The target is the cyanophage baseplate Pam3 plug gp18 domain-containing protein from Hyphomicrobiales.

Target sequence: MSSYEIPIIDVPYQRLKTFLNGVDVALSLNWNDWLGRWSLDVEIDDETRVAGLRLVPGTDLVAGFNLGIGRLVLVDWAGRGGNPGRADLPSGTFRLISMA

Starting antibody Fv, with its heavy (HC) and light (LC) chains each numbered sequentially: VH: QVQLVESGGGVVRPGRSLRLSCAASGFTFSNYRMNWVRQAPGKGLEWVAYIRDDGRRKYYRDSVKGRFTISRDDSKNTLYLQMNSLRTEDTAVYYCARQNQVYGEGGTYFDILDVWGLGTTVTVSS VL: DIVMTQSPLSLSVTPGEPASISCRSSQSLVSSDGKYELDWYLQKPGHSPQLLIYLLSNRFSGVPDRFSGSGSGTEYTLKISRVEAEDVGVYYCMQNFLRPYTFGQGTKLEIK

Structure prediction before any mutation:
């Protein structure tokens, strides 16, 4: 199985370096207090390729960008509905899953 | 046993060029990312440039971008720094440093500079 | 750029006594894995730098247990429980959280 859960901590800005589908990736998660939304930036090969992706559940967040990193899916783990609030990613109510 | 040895330093006038080499031994050079770090006389450490293990990504501090080129020749186990249009503020001891990775949970990783060379001195003066 | 600020810039210690070196970053260095991307290097007189502590608190191979690192937020500390003559040199903190990688100014440790 080539899926795993992206680690998330309880801060409004966070970043990690990892390999997704064999590709060197840095992911940044940002909470926008004004808009009440989480967003995702994706760096590949140390360059920002996509910025400001809204974290919404159900589909591959990077579909259509042809990044070669596999799929990134936000999963409504608790079945709560809606989009993730500030605490919903750190709590694990919604989880970000990398799949080949 | 793991060793990095720099060479190619010297005294040059502003506007001239130098090429630094860093000879690696005791490890599989092609598996490691590499960096140049410099230290001006009596000053602290300053990161200069980075090259990825496949050679396809290179990054430079702003003050050297466009003048310096980092490169590697994995068949010779050698890292290079081509320094063009040298300025007096480039005067420093230049170190090559091996970048290694330590791994966290879930496939995350963190970079460290675990092996440093002996240094080679570049003096730019008129 | 992330600015790294060390204090004190110079420290004179009687052998056998403790030493403490502070480092502050202009922003948090914590990754989403919960680890701080803050390393400490020692440069002994006439030598190249050597890795001492990585990820805030992990001693690199061969580093004596009298060295320890700690911190949280933007404040980090390197401690030497009992300073020995071989500990003389300049200590640097470094962040590799964001490019460009940056070092503190250095703290020179001397023996009284």
């Amino acid at each position: 199985m080539s899926s795993y859960e992206i680690p998330i901590i309880d801060v409004p800005y966070q970043r990690l370096k990892t390999f997704l589908n064999g590709v060197d990736v840095a992911l940044s998660l940002n909470w926008n207090d004004w808009l009440g939304r989480w967003s995702l930036d994706v760096e590949i090969d140390d360059e920002t390729r996509v910025a400001g992706l809204r974290l919404v559940p159900g589909t591959d967040l990077v579909a259509g960008f042809n990044l070669g990193i596999g799929r990134l899916v936000l999963v409504d783990w608790a079945g709560r509905g809606g989009n993730p609030g500030r605490a919903d990613l750190p709590s694990g109510t919604f989880r970000l899953i990398s799949m080949a | 046993q793991v060793q990095l040895v720099e060479s190619g330093g010297g005294v040059v006038r502003p506007g001239r060029s130098l090429r630094l080499s860093c000879a690696a031994s005791g490890f599989t050079f092609s598996n490691y990312r590499m960096n140049w770090v410099r230290q001006a006389p009596g000053k602290g450490l300053e990161w200069v440039a980075y090259i990825r293990d496949d050679g396809r990504r290179k990054y430079y501090r702003d003050s050297v971008k466009g003048r310096f080129t980092i490169s590697r020749d994995d068949s010779k186990n050698t890292l290079y720094l081509q320094m063009n249009s040298l300025r007096t503020e480039d005067t420093a001891v230049y170190y090559c440093a091996r970048q290694n990775q330590v791994y966290g949970e879930g496939g995350t990783y963190f970079d460290i500079l675990d092996v440093w060379g002996l240094g080679t001195t570049v003096t730019v003066s008129s | 750029d992330i600015v790294m600020t060390q204090s004190p810039l110079s420290l004179s210690v009687t052998p056998g006594e403790p030493a403490s070196i502070s480092c502050r970053s202009s922003q948090s260095l914590v990754s989403s894995d919960g680890k701080y991307e803050l390393d400490w290097y020692l440069q002994k007189p006439g030598h190249s730098p050597q890795l001492l502590i990585y990820l805030l608190s992990n001693r690199f191979s061969g580093v004596p247990d009298r060295f320890s690192g700690s911190g949280s937020g933007t404040e980090y500390t390197l401690k030497i429980s009992r300073v020995e003559a071989e500990d003389v040199g300049v200590y640097y903190c470094m962040q590799n959280f964001l490019r460009p990688y940056t070092f503190g100014q250095g703290t020179k440790l001397e023996i009284k």

All structures and binding outcomes here come from computation, and none has been measured.

What does LC Ser31→Asp + LC Arg99→Tyr do to the starting design?

Result: The modelled interaction gets much weaker, so the start remains the incumbent. LC Arg99 in CDR-L3 originally forms a salt bridge with target Asp46, while LC Ser31 in CDR-L1 grazes target Ile9 and Arg15. The variant cannot be placed reliably on the target. Losing the charge pair may matter, but the two edits cannot be separated.

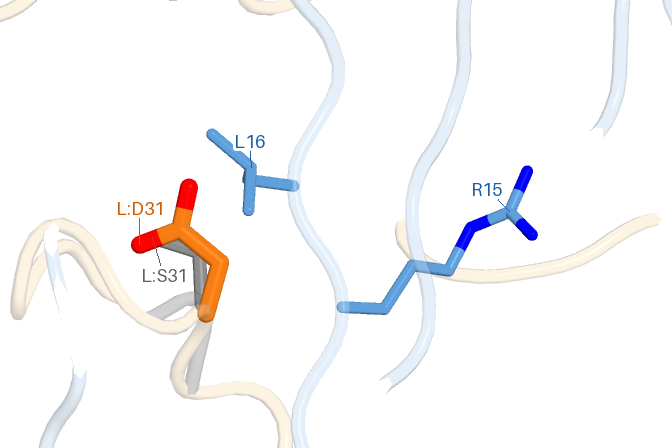
LC Ser31→Asp, with the old side chain gray, the new one orange, and target Arg15 and Leu16 blue. Here and below, any dashes link polar atoms that lie close in one sampled model; the text goes by what most predictions agree on, which may be fewer bonds.

How does HC Gly107→Ala in CDR-H3 fare?

Result: The predicted effect is neutral, and the incumbent stays. Alanine keeps glycine's backbone hydrogen bond to target Thr18, adds packing against target Tyr4 and pairs its backbone with that of target Phe19. These extra contacts bring no evident benefit.

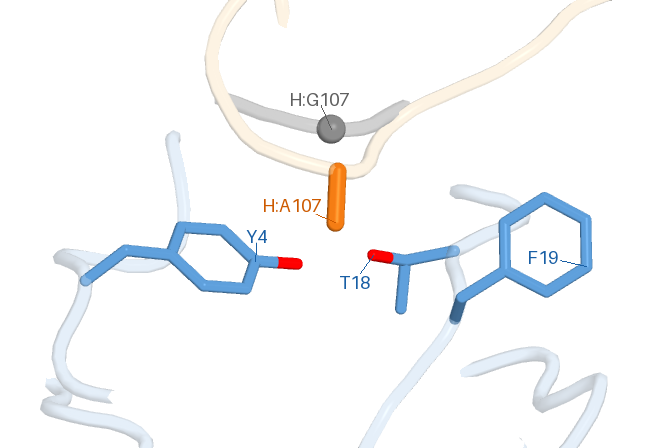
HC Gly107→Ala beside target Tyr4, Thr18 and Phe19.

What follows from HC Glu105→Tyr + HC Gly107→Asn, both in CDR-H3?

Result: The modelled interaction gets stronger, and this variant becomes the incumbent. Where glutamate has no lasting contact, HC Tyr105 lies against target Tyr4 and Pro7. HC Asn107 retains the backbone bond to target Thr18, rests against Tyr4 and Phe19, and hydrogen-bonds to the Phe19 backbone. Covering these rings plausibly helps, though this variant alone cannot divide the credit.

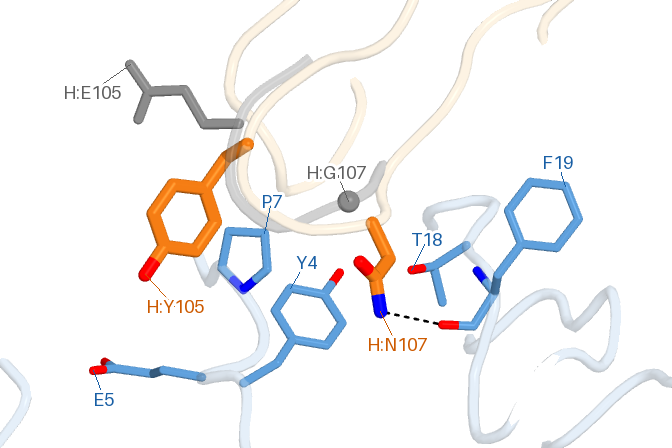
HC Glu105→Tyr + HC Gly107→Asn with target Tyr4, Glu5, Pro7, Thr18 and Phe19.

What happens with LC Asp33→Trp in CDR-L1?

Result: The predicted effect is strongly negative, and the edit is dropped. Aspartate only brushes target Pro7, and tryptophan yields no dependable model of the complex. Its large ring may not fit, but there are no contacts to confirm this.

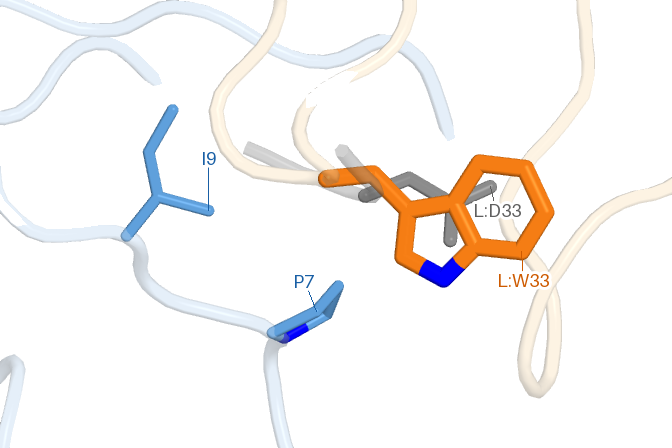
LC Asp33→Trp near target Pro7 and Ile9.

How does LC Asn96→Thr in CDR-L3 compare with the incumbent?

Result: The predicted effect is positive, and the edit is carried forward. Both residues hydrogen-bond to target Lys17 through their backbone, so the local contacts do not explain the gain. Elsewhere, HC Arg52 acquires a salt bridge with target Asp24, possibly through a small shift in the interface.

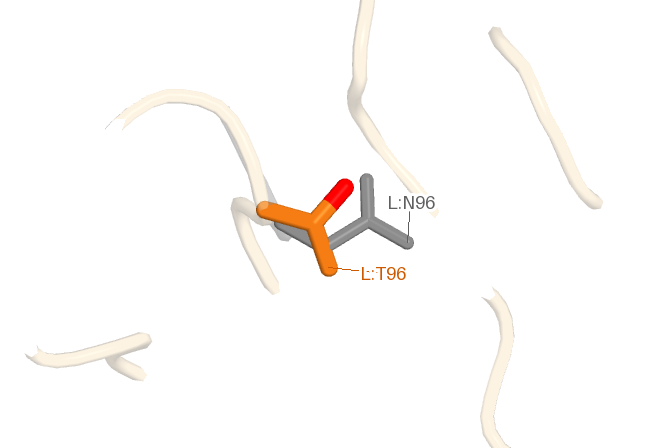
LC Asn96→Thr, with no target residue near enough to draw.

What does LC Ser32→Tyr do in CDR-L1?

Result: A much weaker modelled interaction leaves the incumbent in place. Serine nestles against target Gln14 and Leu16 and hydrogen-bonds to the backbones of Pro7 and Arg15. Tyrosine only packs against Pro7, and the contacts of LC Val30 with target Ile9 and HC Thr108 with target Leu16 also disappear. The site seems to need a small polar residue that can approach the target backbone closely.

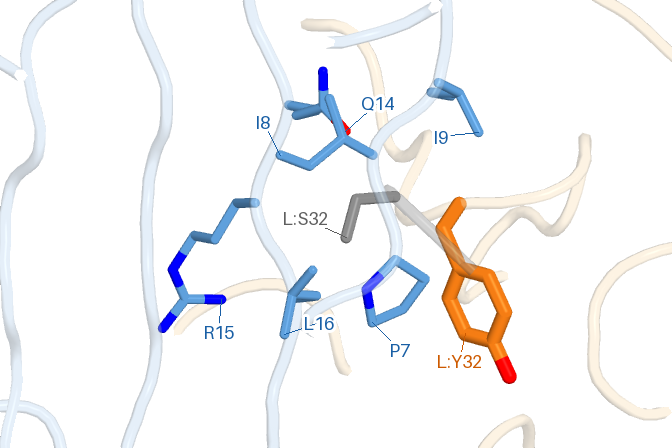
LC Ser32→Tyr among target Pro7, Ile8, Ile9, Gln14, Arg15 and Leu16.

What comes of HC Asn107→Gly?

Result: The modelled interaction gets much weaker, so asparagine stays. Glycine preserves the backbone bond to target Thr18 but gives up the packing against Tyr4 and Phe19 and the hydrogen bonds to Phe19. This isolates a contribution from HC Asn107. Since alanine makes some of those contacts without benefit in the starting design, asparagine's additional packing and hydrogen bond at Phe19 may be what counts.

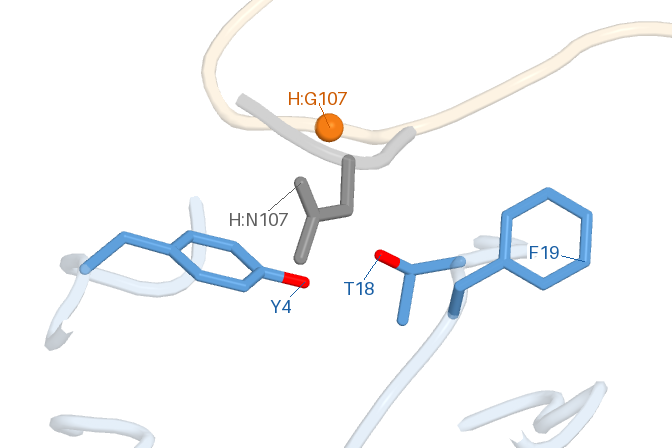
HC Asn107→Gly beside target Tyr4, Thr18 and Phe19.

How does HC Tyr103→Phe in CDR-H3 fare?

Result: Predicted binding is essentially unchanged, and the incumbent keeps tyrosine. Either ring rests against target Phe19, which suggests that the hydroxyl contributes little.

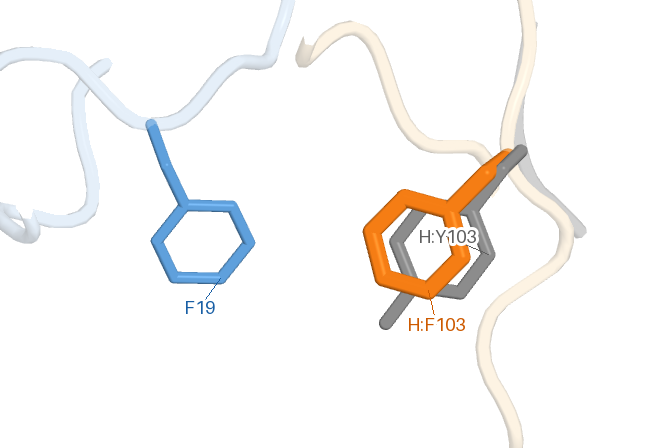
HC Tyr103→Phe next to target Phe19.

What happens with HC Tyr105→Gly?

Result: The predicted effect is negative, and tyrosine is retained. Without a side chain, the position loses its hold on target Tyr4 and Pro7, and HC Tyr109 also loses its hydrogen bond to target Asp24. The ring probably supplies useful contact surface, and it may steady the loop as well.

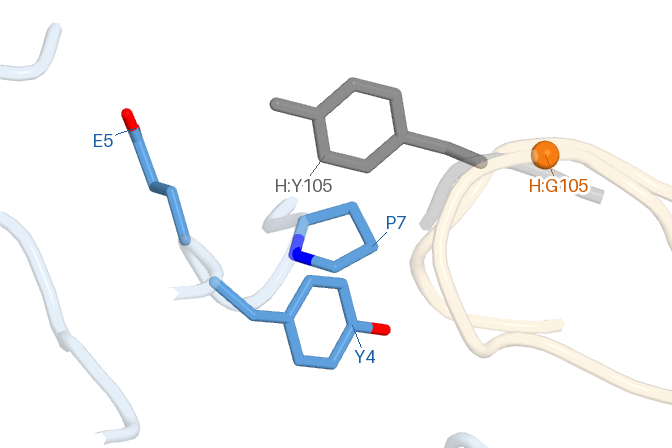
HC Tyr105→Gly with target Tyr4, Glu5 and Pro7.

What is the effect of LC Val30→Phe in CDR-L1?

Result: The modelled interaction holds level, so valine stays. Both side chains lean on target Ile9, which LC Ser32 now touches too. The smaller hydrophobic residue appears sufficient.

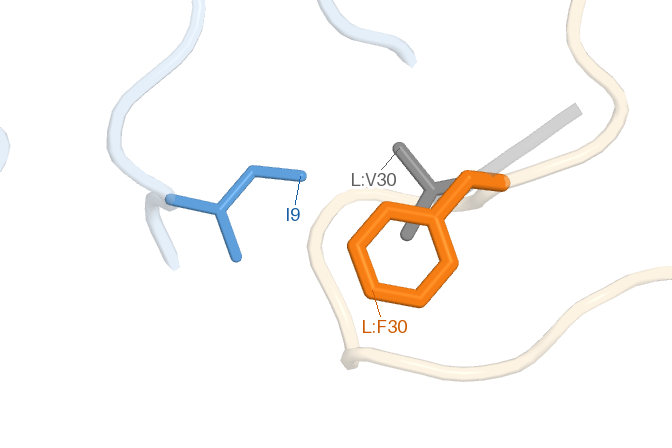
LC Val30→Phe next to target Ile9.

What follows from HC Arg57→Asn + HC Tyr109→Glu, in CDR-H2 and CDR-H3 respectively?

Result: The predicted effect is strongly negative, and the pair is rejected. At HC position 57, both residues touch target Asp45 and hydrogen-bond to its backbone. HC Tyr109 lies across target Lys17, Thr18 and Phe19 and hydrogen-bonds to Asp24. Glutamate keeps the backbone pairing with Lys17, but loses the packing there and puts a negative charge beside Asp24. Repulsion is a likely cause, although this variant alone cannot assign blame.

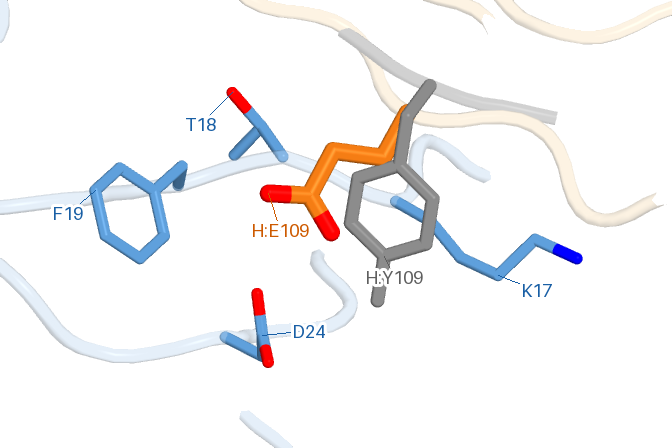
HC Tyr109→Glu with target Lys17, Thr18, Phe19 and Asp24.

How does HC Gly106→Tyr + LC Glu37→Thr, in CDR-H3 and CDR-L1, compare?

Result: The modelled interaction becomes much weaker, and neither edit is kept. HC Gly106 only skims target Tyr4. Tyrosine reaches target Pro7, but its neighbours suffer: HC Tyr105 leaves target Tyr4, and HC Asn107 loses its backbone pairing with target Phe19. Threonine, meanwhile, removes the salt bridge from LC Glu37 to target Lys17. A disturbed loop, the missing charge or both could be responsible.

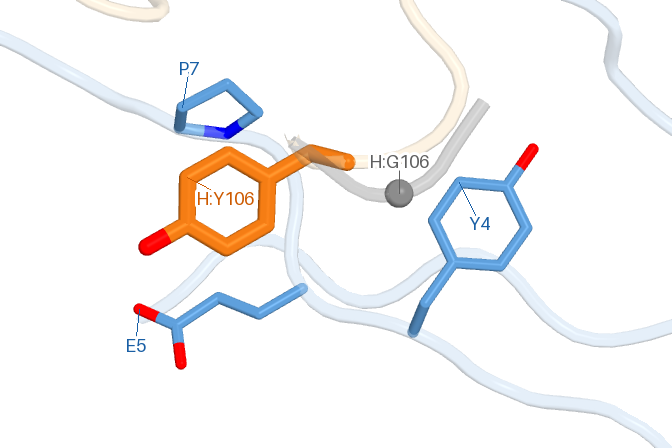
HC Gly106→Tyr near target Tyr4, Glu5 and Pro7.

What does HC Asp111→Glu do in CDR-H3?

Result: Little changes in predicted binding, and the incumbent stands. Both acids make only marginal contact with target Lys17, so the extra length seems to be tolerated without adding anything.

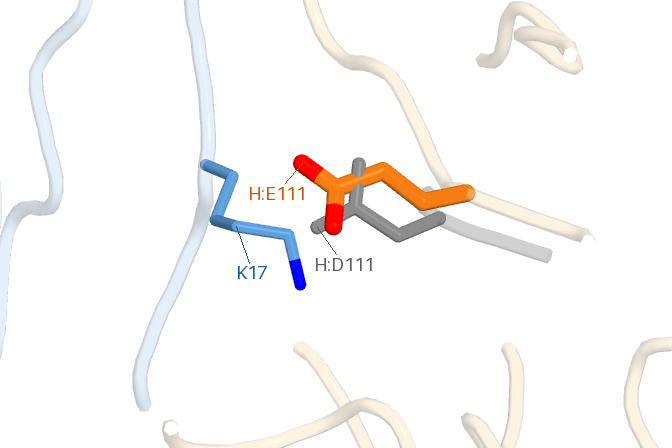
HC Asp111→Glu near target Lys17.

What comes of HC Arg57→Asn alone?

Result: The modelled interaction gets stronger, making this variant the incumbent. Asparagine still sits against target Asp45, but trades arginine's hydrogen bond to that residue's backbone for one to target Asp46. A short neutral amide may fit this acidic loop better than a long, flexible cation. The outcome also points to HC Tyr109→Glu as the damaging edit in the earlier pair.

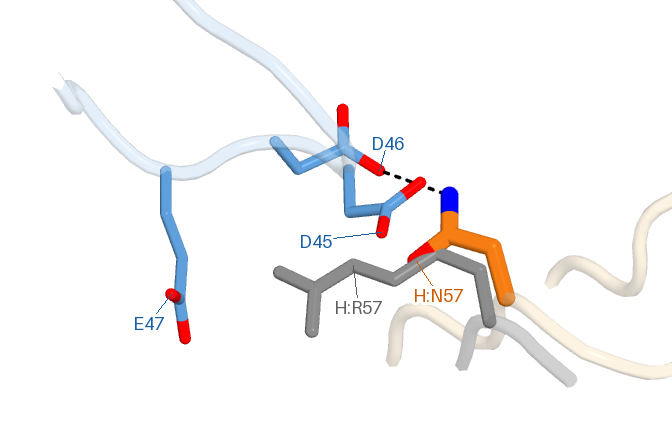
HC Arg57→Asn beside target Asp45, Asp46 and Glu47.

How does HC Tyr105→Glu fare?

Result: The predicted effect is negative, so tyrosine remains. In the incumbent, its ring covers target Tyr4, Glu5 and Pro7, whereas glutamate hardly reaches Pro7. The bond from HC Tyr109 to target Asp24 is lost again. Because glycine also does worse here, the missing ring is a likelier explanation than charge alone.

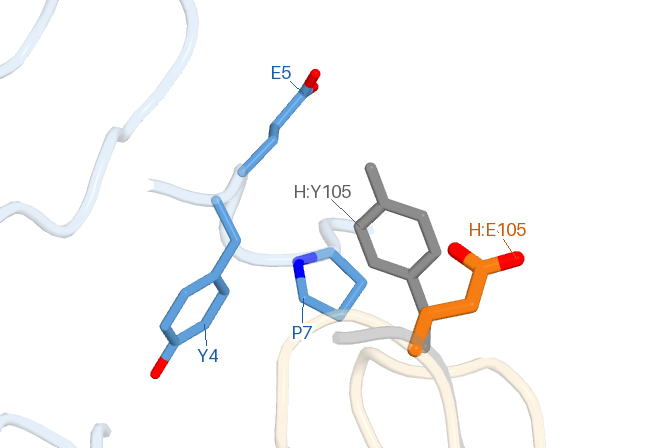
HC Tyr105→Glu with target Tyr4, Glu5 and Pro7.

What happens with HC Asp111→Gln?

Result: The modelled interaction gets weaker, and aspartate is kept. Both residues scarcely contact target Lys17, but hydrogen bonds vanish elsewhere, from HC Asn57 to target Asp46 and from HC Tyr109 to target Asp24. Glutamate is tolerated here, and aspartate forms a salt bridge with Lys17 in several other models, so the negative charge probably matters.

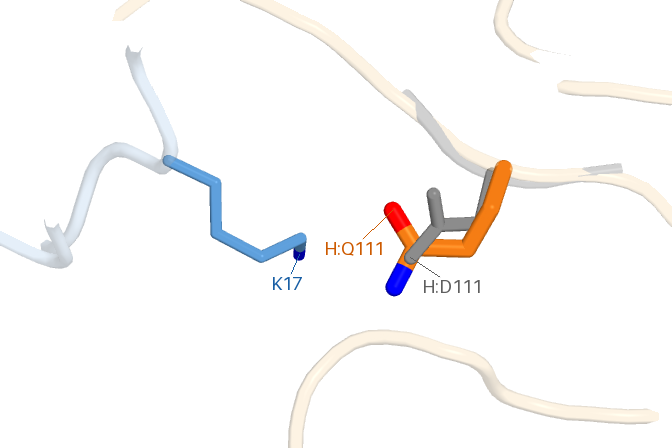
HC Asp111→Gln near target Lys17.

The best design overall carries HC Arg57→Asn + HC Glu105→Tyr + HC Gly107→Asn + LC Asn96→Thr. Its modelled interaction is much stronger than that of the start, and its interface is predicted with confidence.

Final sequence: VH: QVQLVESGGGVVRPGRSLRLSCAASGFTFSNYRMNWVRQAPGKGLEWVAYIRDDGRNKYYRDSVKGRFTISRDDSKNTLYLQMNSLRTEDTAVYYCARQNQVYGYGNTYFDILDVWGLGTTVTVSS VL: DIVMTQSPLSLSVTPGEPASISCRSSQSLVSSDGKYELDWYLQKPGHSPQLLIYLLSNRFSGVPDRFSGSGSGTEYTLKISRVEAEDVGVYYCMQTFLRPYTFGQGTKLEIK

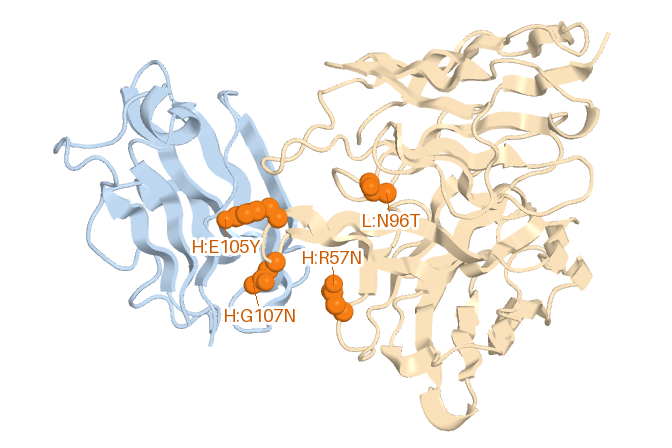
The whole final complex, with the target pale blue, the binder pale orange and the side chains that differ from the start as orange spheres.

Against this target, the predictions favor a CDR-H3 that covers exposed rings and pairs with the target backbone. That means an aromatic side chain at HC 105 over target Tyr4 and Pro7, asparagine at HC 107 against target Phe19, and tyrosine at HC 109 along target Lys17 to Phe19. They also favor a small polar serine at LC 32, a short amide at HC 57 beside target Asp45 and Asp46, and, for less clear reasons, threonine at LC 96.

Complementary charges surround these contacts in the final model. HC Arg33 and Arg52 meet target Asp24, HC Arg52 also meets target Asp45, LC Arg99 meets target Asp46, and LC Glu37 meets target Lys17, though none of these is tested alone. Either acid serves at HC 111, tyrosine or phenylalanine at HC 103, and valine or phenylalanine at LC 30.

The predictions argue against bulky aromatics at LC 32 and 33, an acid at HC 109, glycine at HC 107, and removing the ring at HC 105 or the charge at HC 111. Both paired edits that remove an LC salt bridge are also strongly disfavored, so those bridges are prudent to keep.